Biochemist: The target is a DNA-binding MarR family transcriptional regulator from Pseudonocardiaceae, and the binder is a nanobody.

Target sequence: MEGTSIVDVFDDLVRVQIVLWEAVDRRVRSDLGLPLGRIEALRATVRVPSCRVQDVATALHVTVGAASKLTDRLVAGGLVVREPHPDDRRSSVLVPTPDGRRTHERGEAVVADELRRHLGGDDVAFLTTGLAGLRARLAPS

Starting nanobody: QLQLVESGGGLVQAGGSMRLSCAASRNIPNYTMGWHRQAPGKQRELVAKIGLESAEYADSVKGRFTISRDNTKNTVYLQMNSLKVEDTAVYYCAATDYITDETYWGQGTQVTVSS

A model of the two together, with the target as the first chain:
Amino acid sequence: MEGTSIVDVFDDLVRVQIVLWEAVDRRVRSDLGLPLGRIEALRATVRVPSCRVQDVATALHVTVGAASKLTDRLVAGGLVVREPHPDDRRSSVLVPTPDGRRTHERGEAVVADELRRHLGGDDVAFLTTGLAGLRARLAPS
Amino acid sequence: QLQLVESGGGLVQAGGSMRLSCAASRNIPNYTMGWHRQAPGKQRELVAKIGLESAEYADSVKGRFTISRDNTKNTVYLQMNSLKVEDTAVYYCAATDYITDETYWGQGTQVTVSS
């Protein structure tokens, strides 16, 4: 059987990521009434200690400006509050509300359920090893 | 910054066809692309949207309109068939970033369907 070229592998990686994101986003909007990007931003506020907008930007690989807009939407929706940072007036700590924490838990369950419809256990095991190595090689440090 | 430029609008008789194009200033596979329209005195409404592999349509245009994309040309098309006077509107191209959910808009192109 002819092998897949390395350029084809790159194209497939990009396509799979986008298609999976679209599928999960559709499900999250249906079940939670929120876009996936907002759920992922909320997840960052739960997982990163003393989370700031920069941390959201890093987690989602978006600009700080885009992360700030996502954060504004979380605040407007009652999922996160801003607390002023005492040592840096130009930034805030993002603190999930009780509703934000419940929404995060529901979001994780919905995302995982939809991903299991597309990825089997062998797929997950393969991707875990391959992606960990690749991320390590592509990291700046 | 992503810029969108619509073309192909104009005057057409009812029952006719028209194809709109939307050229993007950079690669669009990371965007959900769409067409919206705004008739005089009405709110802007979704007409059709297309992700990488799927499309959705407003009920009022199903079976008459087809959205498509050509990512090699950074272009989205709206083929409009069996046009009705009610389809008269300014048609706007939209691109929504799939991560941030931010939407970028074109300037719009006028479509006028005469009886």

How does this design sit on the target?

Structural biologist: All structures and binding effects here come from computation, not experiment. Residues are numbered sequentially along each chain, without an antibody scheme.

The nanobody sets two loops against a mostly helical surface. In CDR2, Leu52 rests on the target's Arg15 and Ile18 and makes a backbone hydrogen bond to Glu22. Its neighbour Glu53 forms a salt bridge with Arg15 and touches Val19.

In CDR3, Tyr98 lies against the target's Gln17, Ile18 and Trp21, with a hydrogen bond to Gln17 and a backbone hydrogen bond to Trp21. Further along that loop, Ile99 meets the hydrophobic Trp21, Leu60 and Val62, Thr100 touches Val62, and Asp101 forms a salt bridge with Arg29 while resting on Pro35.

Biochemist: Would Leu52→Tyr be a step backward for this binder?

Structural biologist: No, it is a predicted step forward. Tyrosine keeps leucine's contacts and also reaches the target's Val19, so the larger ring probably covers the helix surface better. Elsewhere, the nanobody's Glu102 comes into contact with the target's Lys69. This variant becomes the current lead.

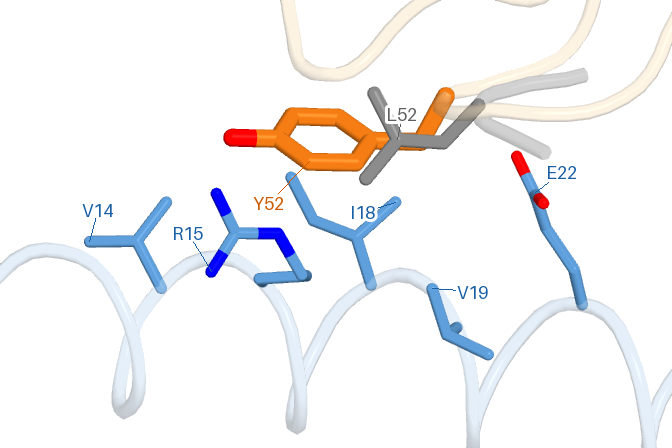
Leu52→Tyr, with the old side chain in gray, the new one in orange, and target residues including Arg15, Ile18, Val19 and Glu22 in blue. These views use one predicted model apiece and draw its polar contacts as dashes; some don't hold up in repeat predictions, and the text doesn't count them.

Biochemist: True or false: Asn30→Gly, in CDR1, strengthens binding to the target.

Structural biologist: False; predicted binding is essentially unchanged. Asparagine only grazes the target's Ile18, and glycine makes no lasting contact, so there seems to be little to lose. The current lead keeps Asn30.

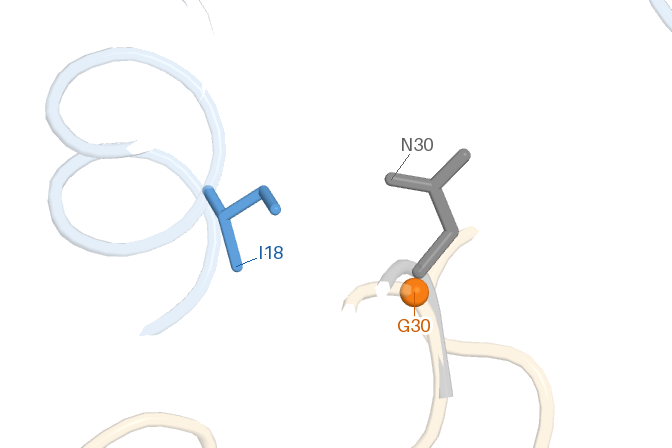
Asn30→Gly, shown with the target's Ile18.

Biochemist: What does Glu53→Ile do to binding?

Structural biologist: It weakens predicted binding. Isoleucine leans on the target's Val19 but cannot form the salt bridge with Arg15. The nanobody's Ser54 gains a hydrogen bond to the target's Arg26, which apparently does not make up for the lost charge pair.

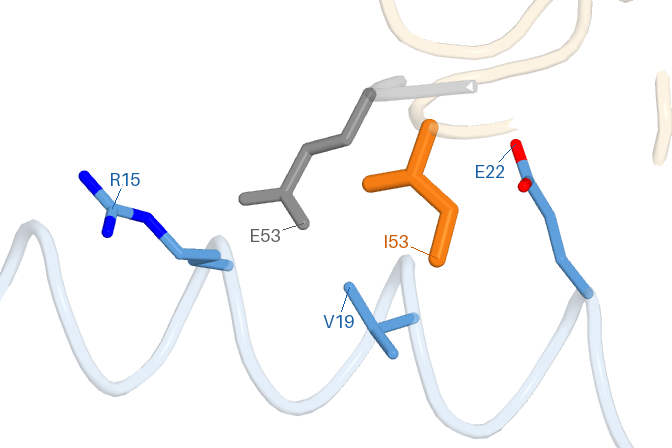
Glu53→Ile, with target residues Arg15, Val19 and Glu22.

Biochemist: Would Tyr98→Phe, in CDR3, set the binder back?

Structural biologist: No, in the predictions it is more like standing still. Removing the hydroxyl removes the hydrogen bond to the target's Gln17. The ring still meets Ile18 and Trp21 and now touches Glu22, and the backbone hydrogen bond to Trp21 survives. That suggests the Gln17 bond is dispensable. The current lead is unchanged.

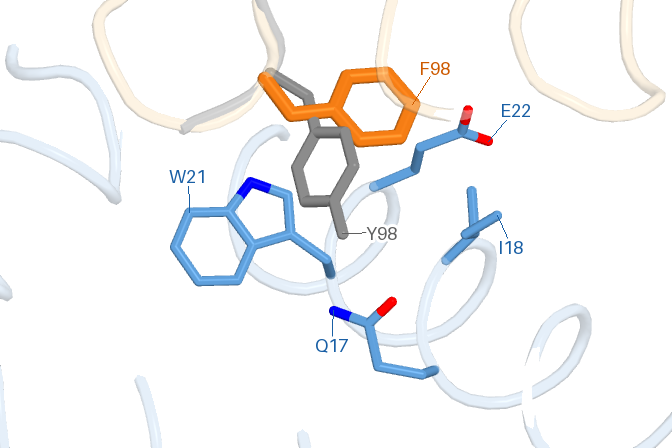
Tyr98→Phe, with the target's Gln17, Ile18, Trp21 and Glu22.

Biochemist: True or false: Thr100→Tyr strengthens binding.

Structural biologist: False; computed binding gets much weaker. Threonine sits against the target's Val62, whereas the tyrosine variant cannot be placed reliably on the target. The ring may be too large for this spot, but there is no dependable structure to show a clash.

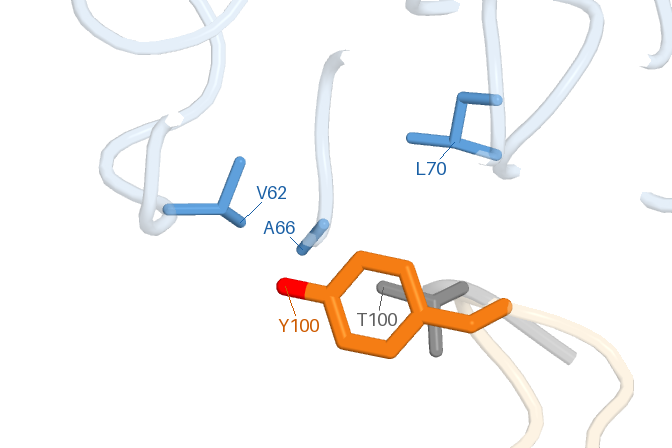
Thr100→Tyr, with target residues Val62, Ala66 and Leu70.

Biochemist: What does Asp101→Val do to binding?

Structural biologist: It is expected to weaken it. Aspartate pairs with the target's Arg29 and touches Pro35. Valine has no charge to offer the arginine, which plausibly accounts for the loss, though how this variant would sit remains uncertain. Asp101 stays.

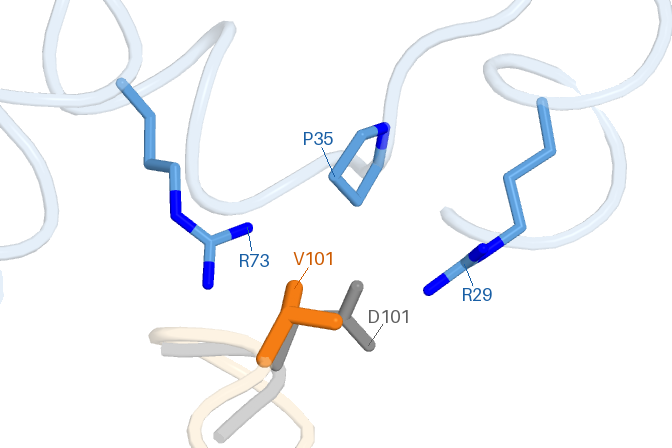
Asp101→Val, with the target's Arg29, Pro35 and Arg73.

Biochemist: Would Tyr52→Ile be a step backward?

Structural biologist: Yes, modelled binding worsens. Isoleucine keeps the backbone hydrogen bond to the target's Glu22 and lies against Ile18 and Glu22, but it loses tyrosine's contacts with Arg15 and Val19. Being hydrophobic seems insufficient here, and reach probably matters too.

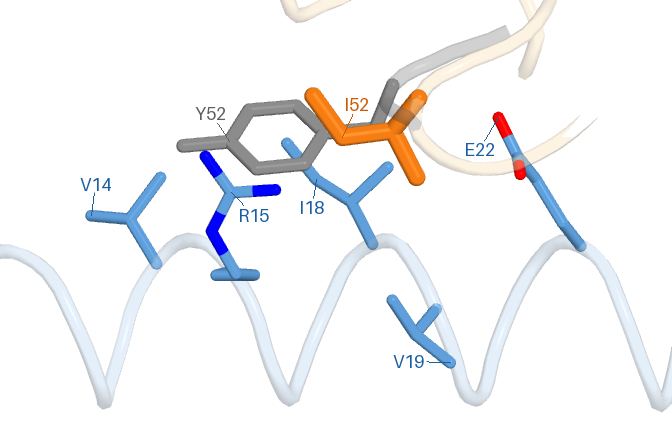
Tyr52→Ile, with target residues Arg15, Ile18, Val19 and Glu22.

Biochemist: True or false: Tyr98→Val improves binding.

Structural biologist: False; predicted binding stays about level. Valine gives up the hydrogen bond to the target's Gln17 and the contact with Ile18, yet still rests on Trp21 and keeps the backbone hydrogen bond to it. Trp21 looks like the partner that matters, and engaging it does not seem to require an aromatic ring. The substitution is not carried forward.

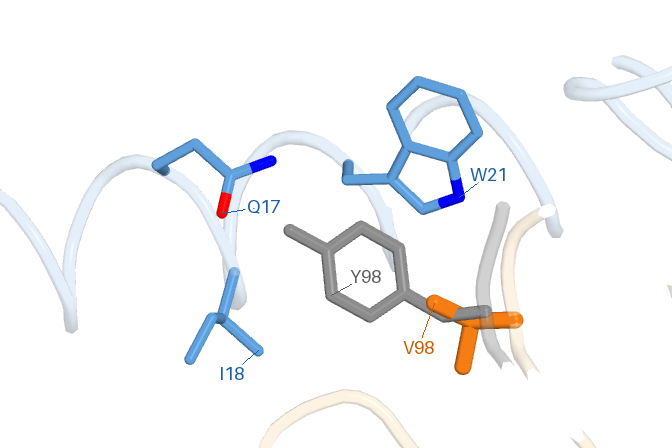
Tyr98→Val, with the target's Gln17, Ile18 and Trp21.

Biochemist: What happens to binding with Tyr52→Val?

Structural biologist: It weakens in the predictions. No trustworthy placement emerges for this variant, so its contacts are unknown. Valine is presumably too short to span the target's Arg15, Ile18 and Val19 as tyrosine does, which fits leucine and isoleucine also falling behind the ring.

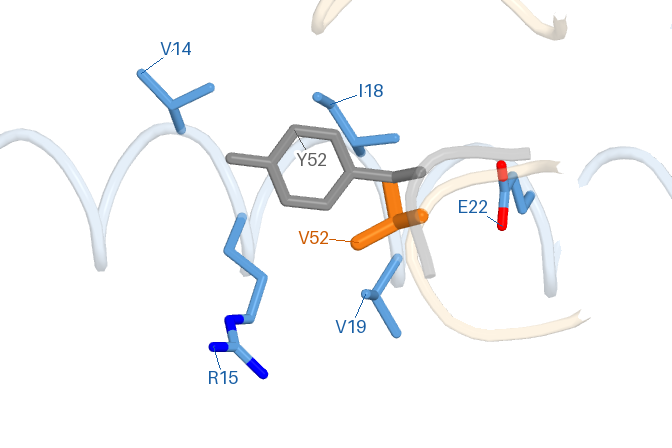
Tyr52→Val, with target residues Arg15, Ile18, Val19 and Glu22.

Biochemist: Would Glu53→Val be a step backward for the nanobody?

Structural biologist: Yes, computed binding worsens. The salt bridge with the target's Arg15 disappears, and valine merely brushes Val19 and Glu22. As with isoleucine, a branched hydrophobic side chain appears to be a poor trade for the carboxylate.

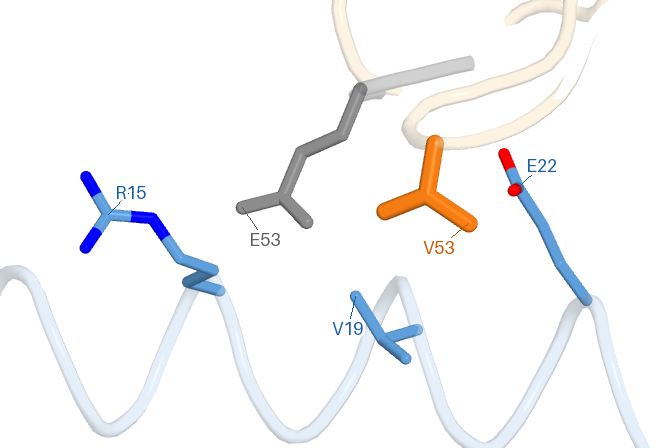
Glu53→Val, with the target's Arg15, Val19 and Glu22.

Biochemist: True or false: Glu53→Tyr strengthens binding.

Structural biologist: False; binding is predicted to get weaker. The variant has no well-defined position on the target. Tyrosine offers size and a polar hydroxyl but no negative charge, so losing the salt bridge with the target's Arg15 is again the likely cause.

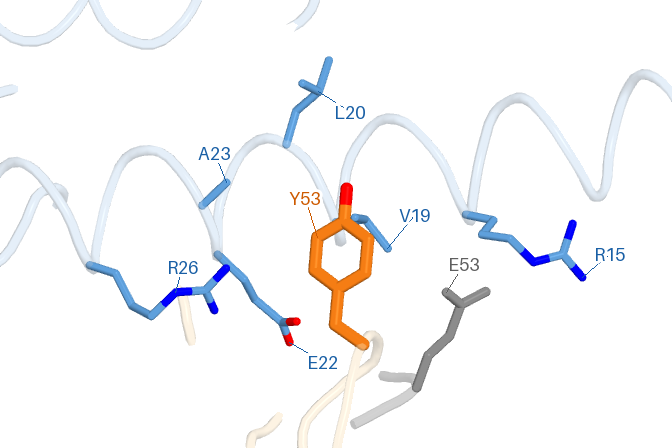
Glu53→Tyr laid onto the earlier design's pose, with target residues including Arg15, Val19, Glu22 and Arg26.

Biochemist: What does Thr100→Asn do to binding?

Structural biologist: It sharply weakens predicted binding, and this variant cannot be positioned with any certainty either. Asparagine is close to threonine in size, so bulk alone cannot explain both results at this position. Threonine's branched shape and methyl group may suit the target's Val62, or may help CDR3 hold its conformation. Thr100 stays.

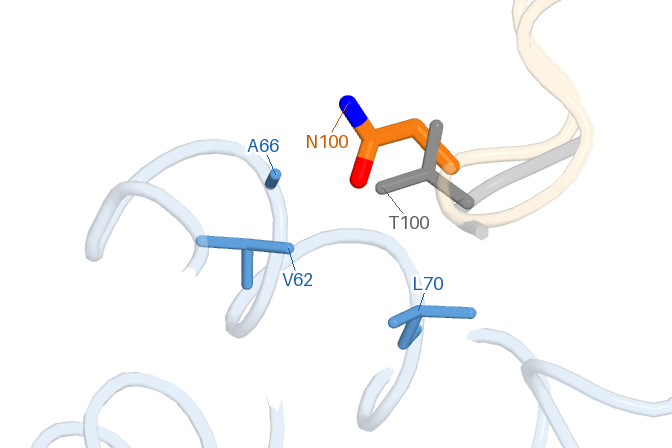
Thr100→Asn, with the target's Val62, Ala66 and Leu70.

Biochemist: Would Tyr98→Ile set the binder back?

Structural biologist: No, predicted binding improves, and this variant becomes the current lead. Isoleucine lets go of the target's Gln17 and Ile18 while keeping the side-chain contact and backbone hydrogen bond with Trp21. Valine makes the same contacts without any gain, so they do not explain the improvement. Perhaps isoleucine's extra carbon fits the tryptophan ring more snugly.

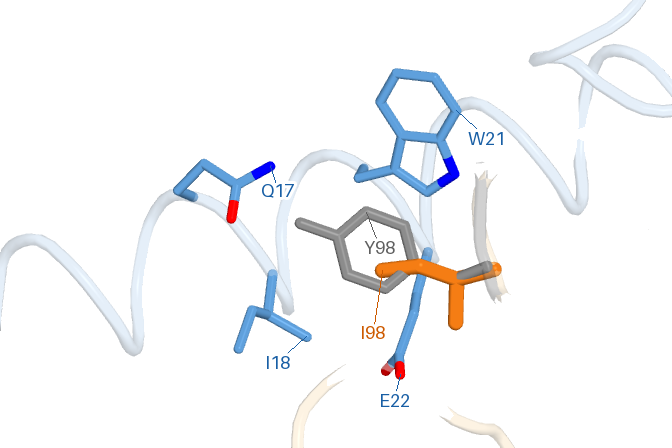
Tyr98→Ile, with target residues Gln17, Ile18, Trp21 and Glu22.

Biochemist: True or false: Ser54→Arg, in CDR2, strengthens binding.

Structural biologist: True, modelled binding improves. Serine has no persistent contact in the current lead, whereas arginine lies against the target's Arg26. That brings positive charges close together, which would ordinarily be unfavorable. Arginines can, however, stack their flat guanidinium groups or touch through their long aliphatic stems, so the added contact may outweigh the repulsion. Arg54 joins Tyr52 and Ile98 in the current lead.

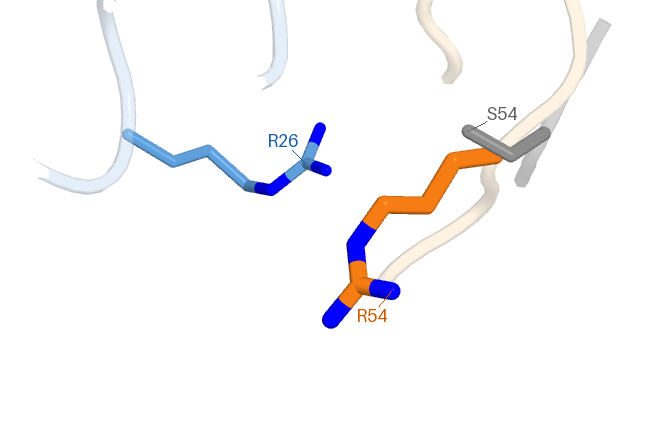
Ser54→Arg, shown with the target's Arg26.

Biochemist: What does Glu53→Lys do to binding?

Structural biologist: It greatly weakens predicted binding. The salt bridge with the target's Arg15 is lost, and lysine finds no stable partner. The drop is larger than with the neutral replacements, plausibly because reversing the charge turns attraction to Arg15 into repulsion. Glu53 stays.

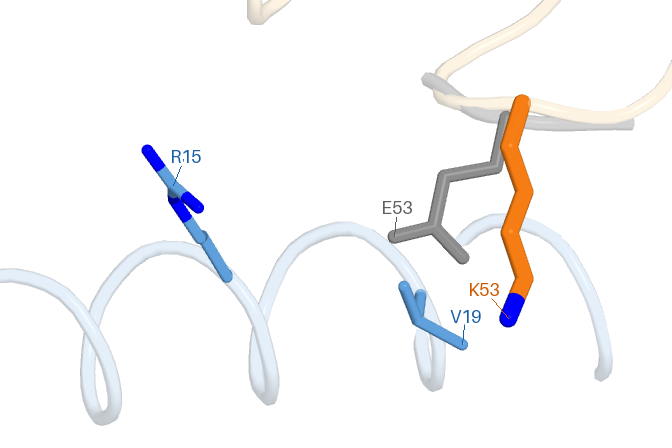
Glu53→Lys, with target residues Arg15 and Val19.

Biochemist: Which design comes out best overall?

Structural biologist: The one carrying Leu52→Tyr + Ser54→Arg + Tyr98→Ile. Its predicted binding is far better than the starting design's, although confidence in the modelled interface is only moderate.

Final nanobody: QLQLVESGGGLVQAGGSMRLSCAASRNIPNYTMGWHRQAPGKQRELVAKIGYERAEYADSVKGRFTISRDNTKNTVYLQMNSLKVEDTAVYYCAATDIITDETYWGQGTQVTVSS

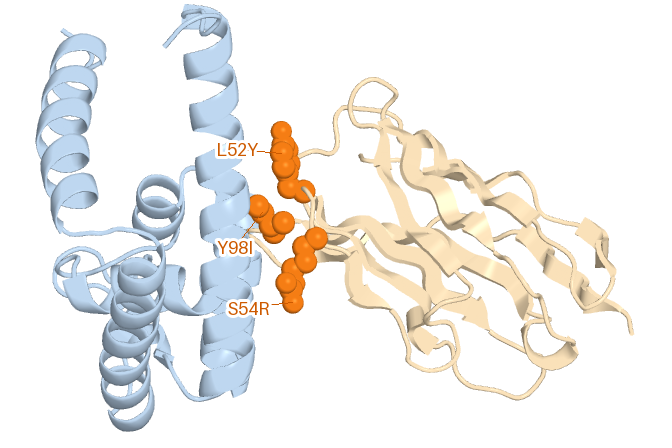
The whole final complex, with the target in pale blue, the nanobody in pale orange, and the side chains that differ from the start as orange spheres.

Biochemist: So what does this target want from a binder?

Structural biologist: The predictions favor hydrophobic contact combined with acidic residues facing the target's arginines. In CDR2, they prefer a large aromatic tyrosine at 52 across the target's Arg15, Ile18 and Val19, glutamate at 53 to pair with Arg15, and arginine over serine at 54, alongside Arg26.

In CDR3, position 98 accepts several side chains that keep the contact and backbone hydrogen bond with the target's Trp21, and isoleucine does best among those tried. Threonine is favored at 100, even though its contact with the target's Val62 is not a steady feature of the final model, and aspartate at 101, opposite Arg29. In that model the nanobody's Ile99 also covers Trp21, Leu60 and Val62, and its Glu102 forms a salt bridge with Lys69, but no variant tests either position.

The predictions argue against smaller aliphatic side chains at 52 and against losing the negative charge at 53 or 101. They argue most strongly against reversing the charge at 53 or replacing Thr100 with tyrosine or asparagine.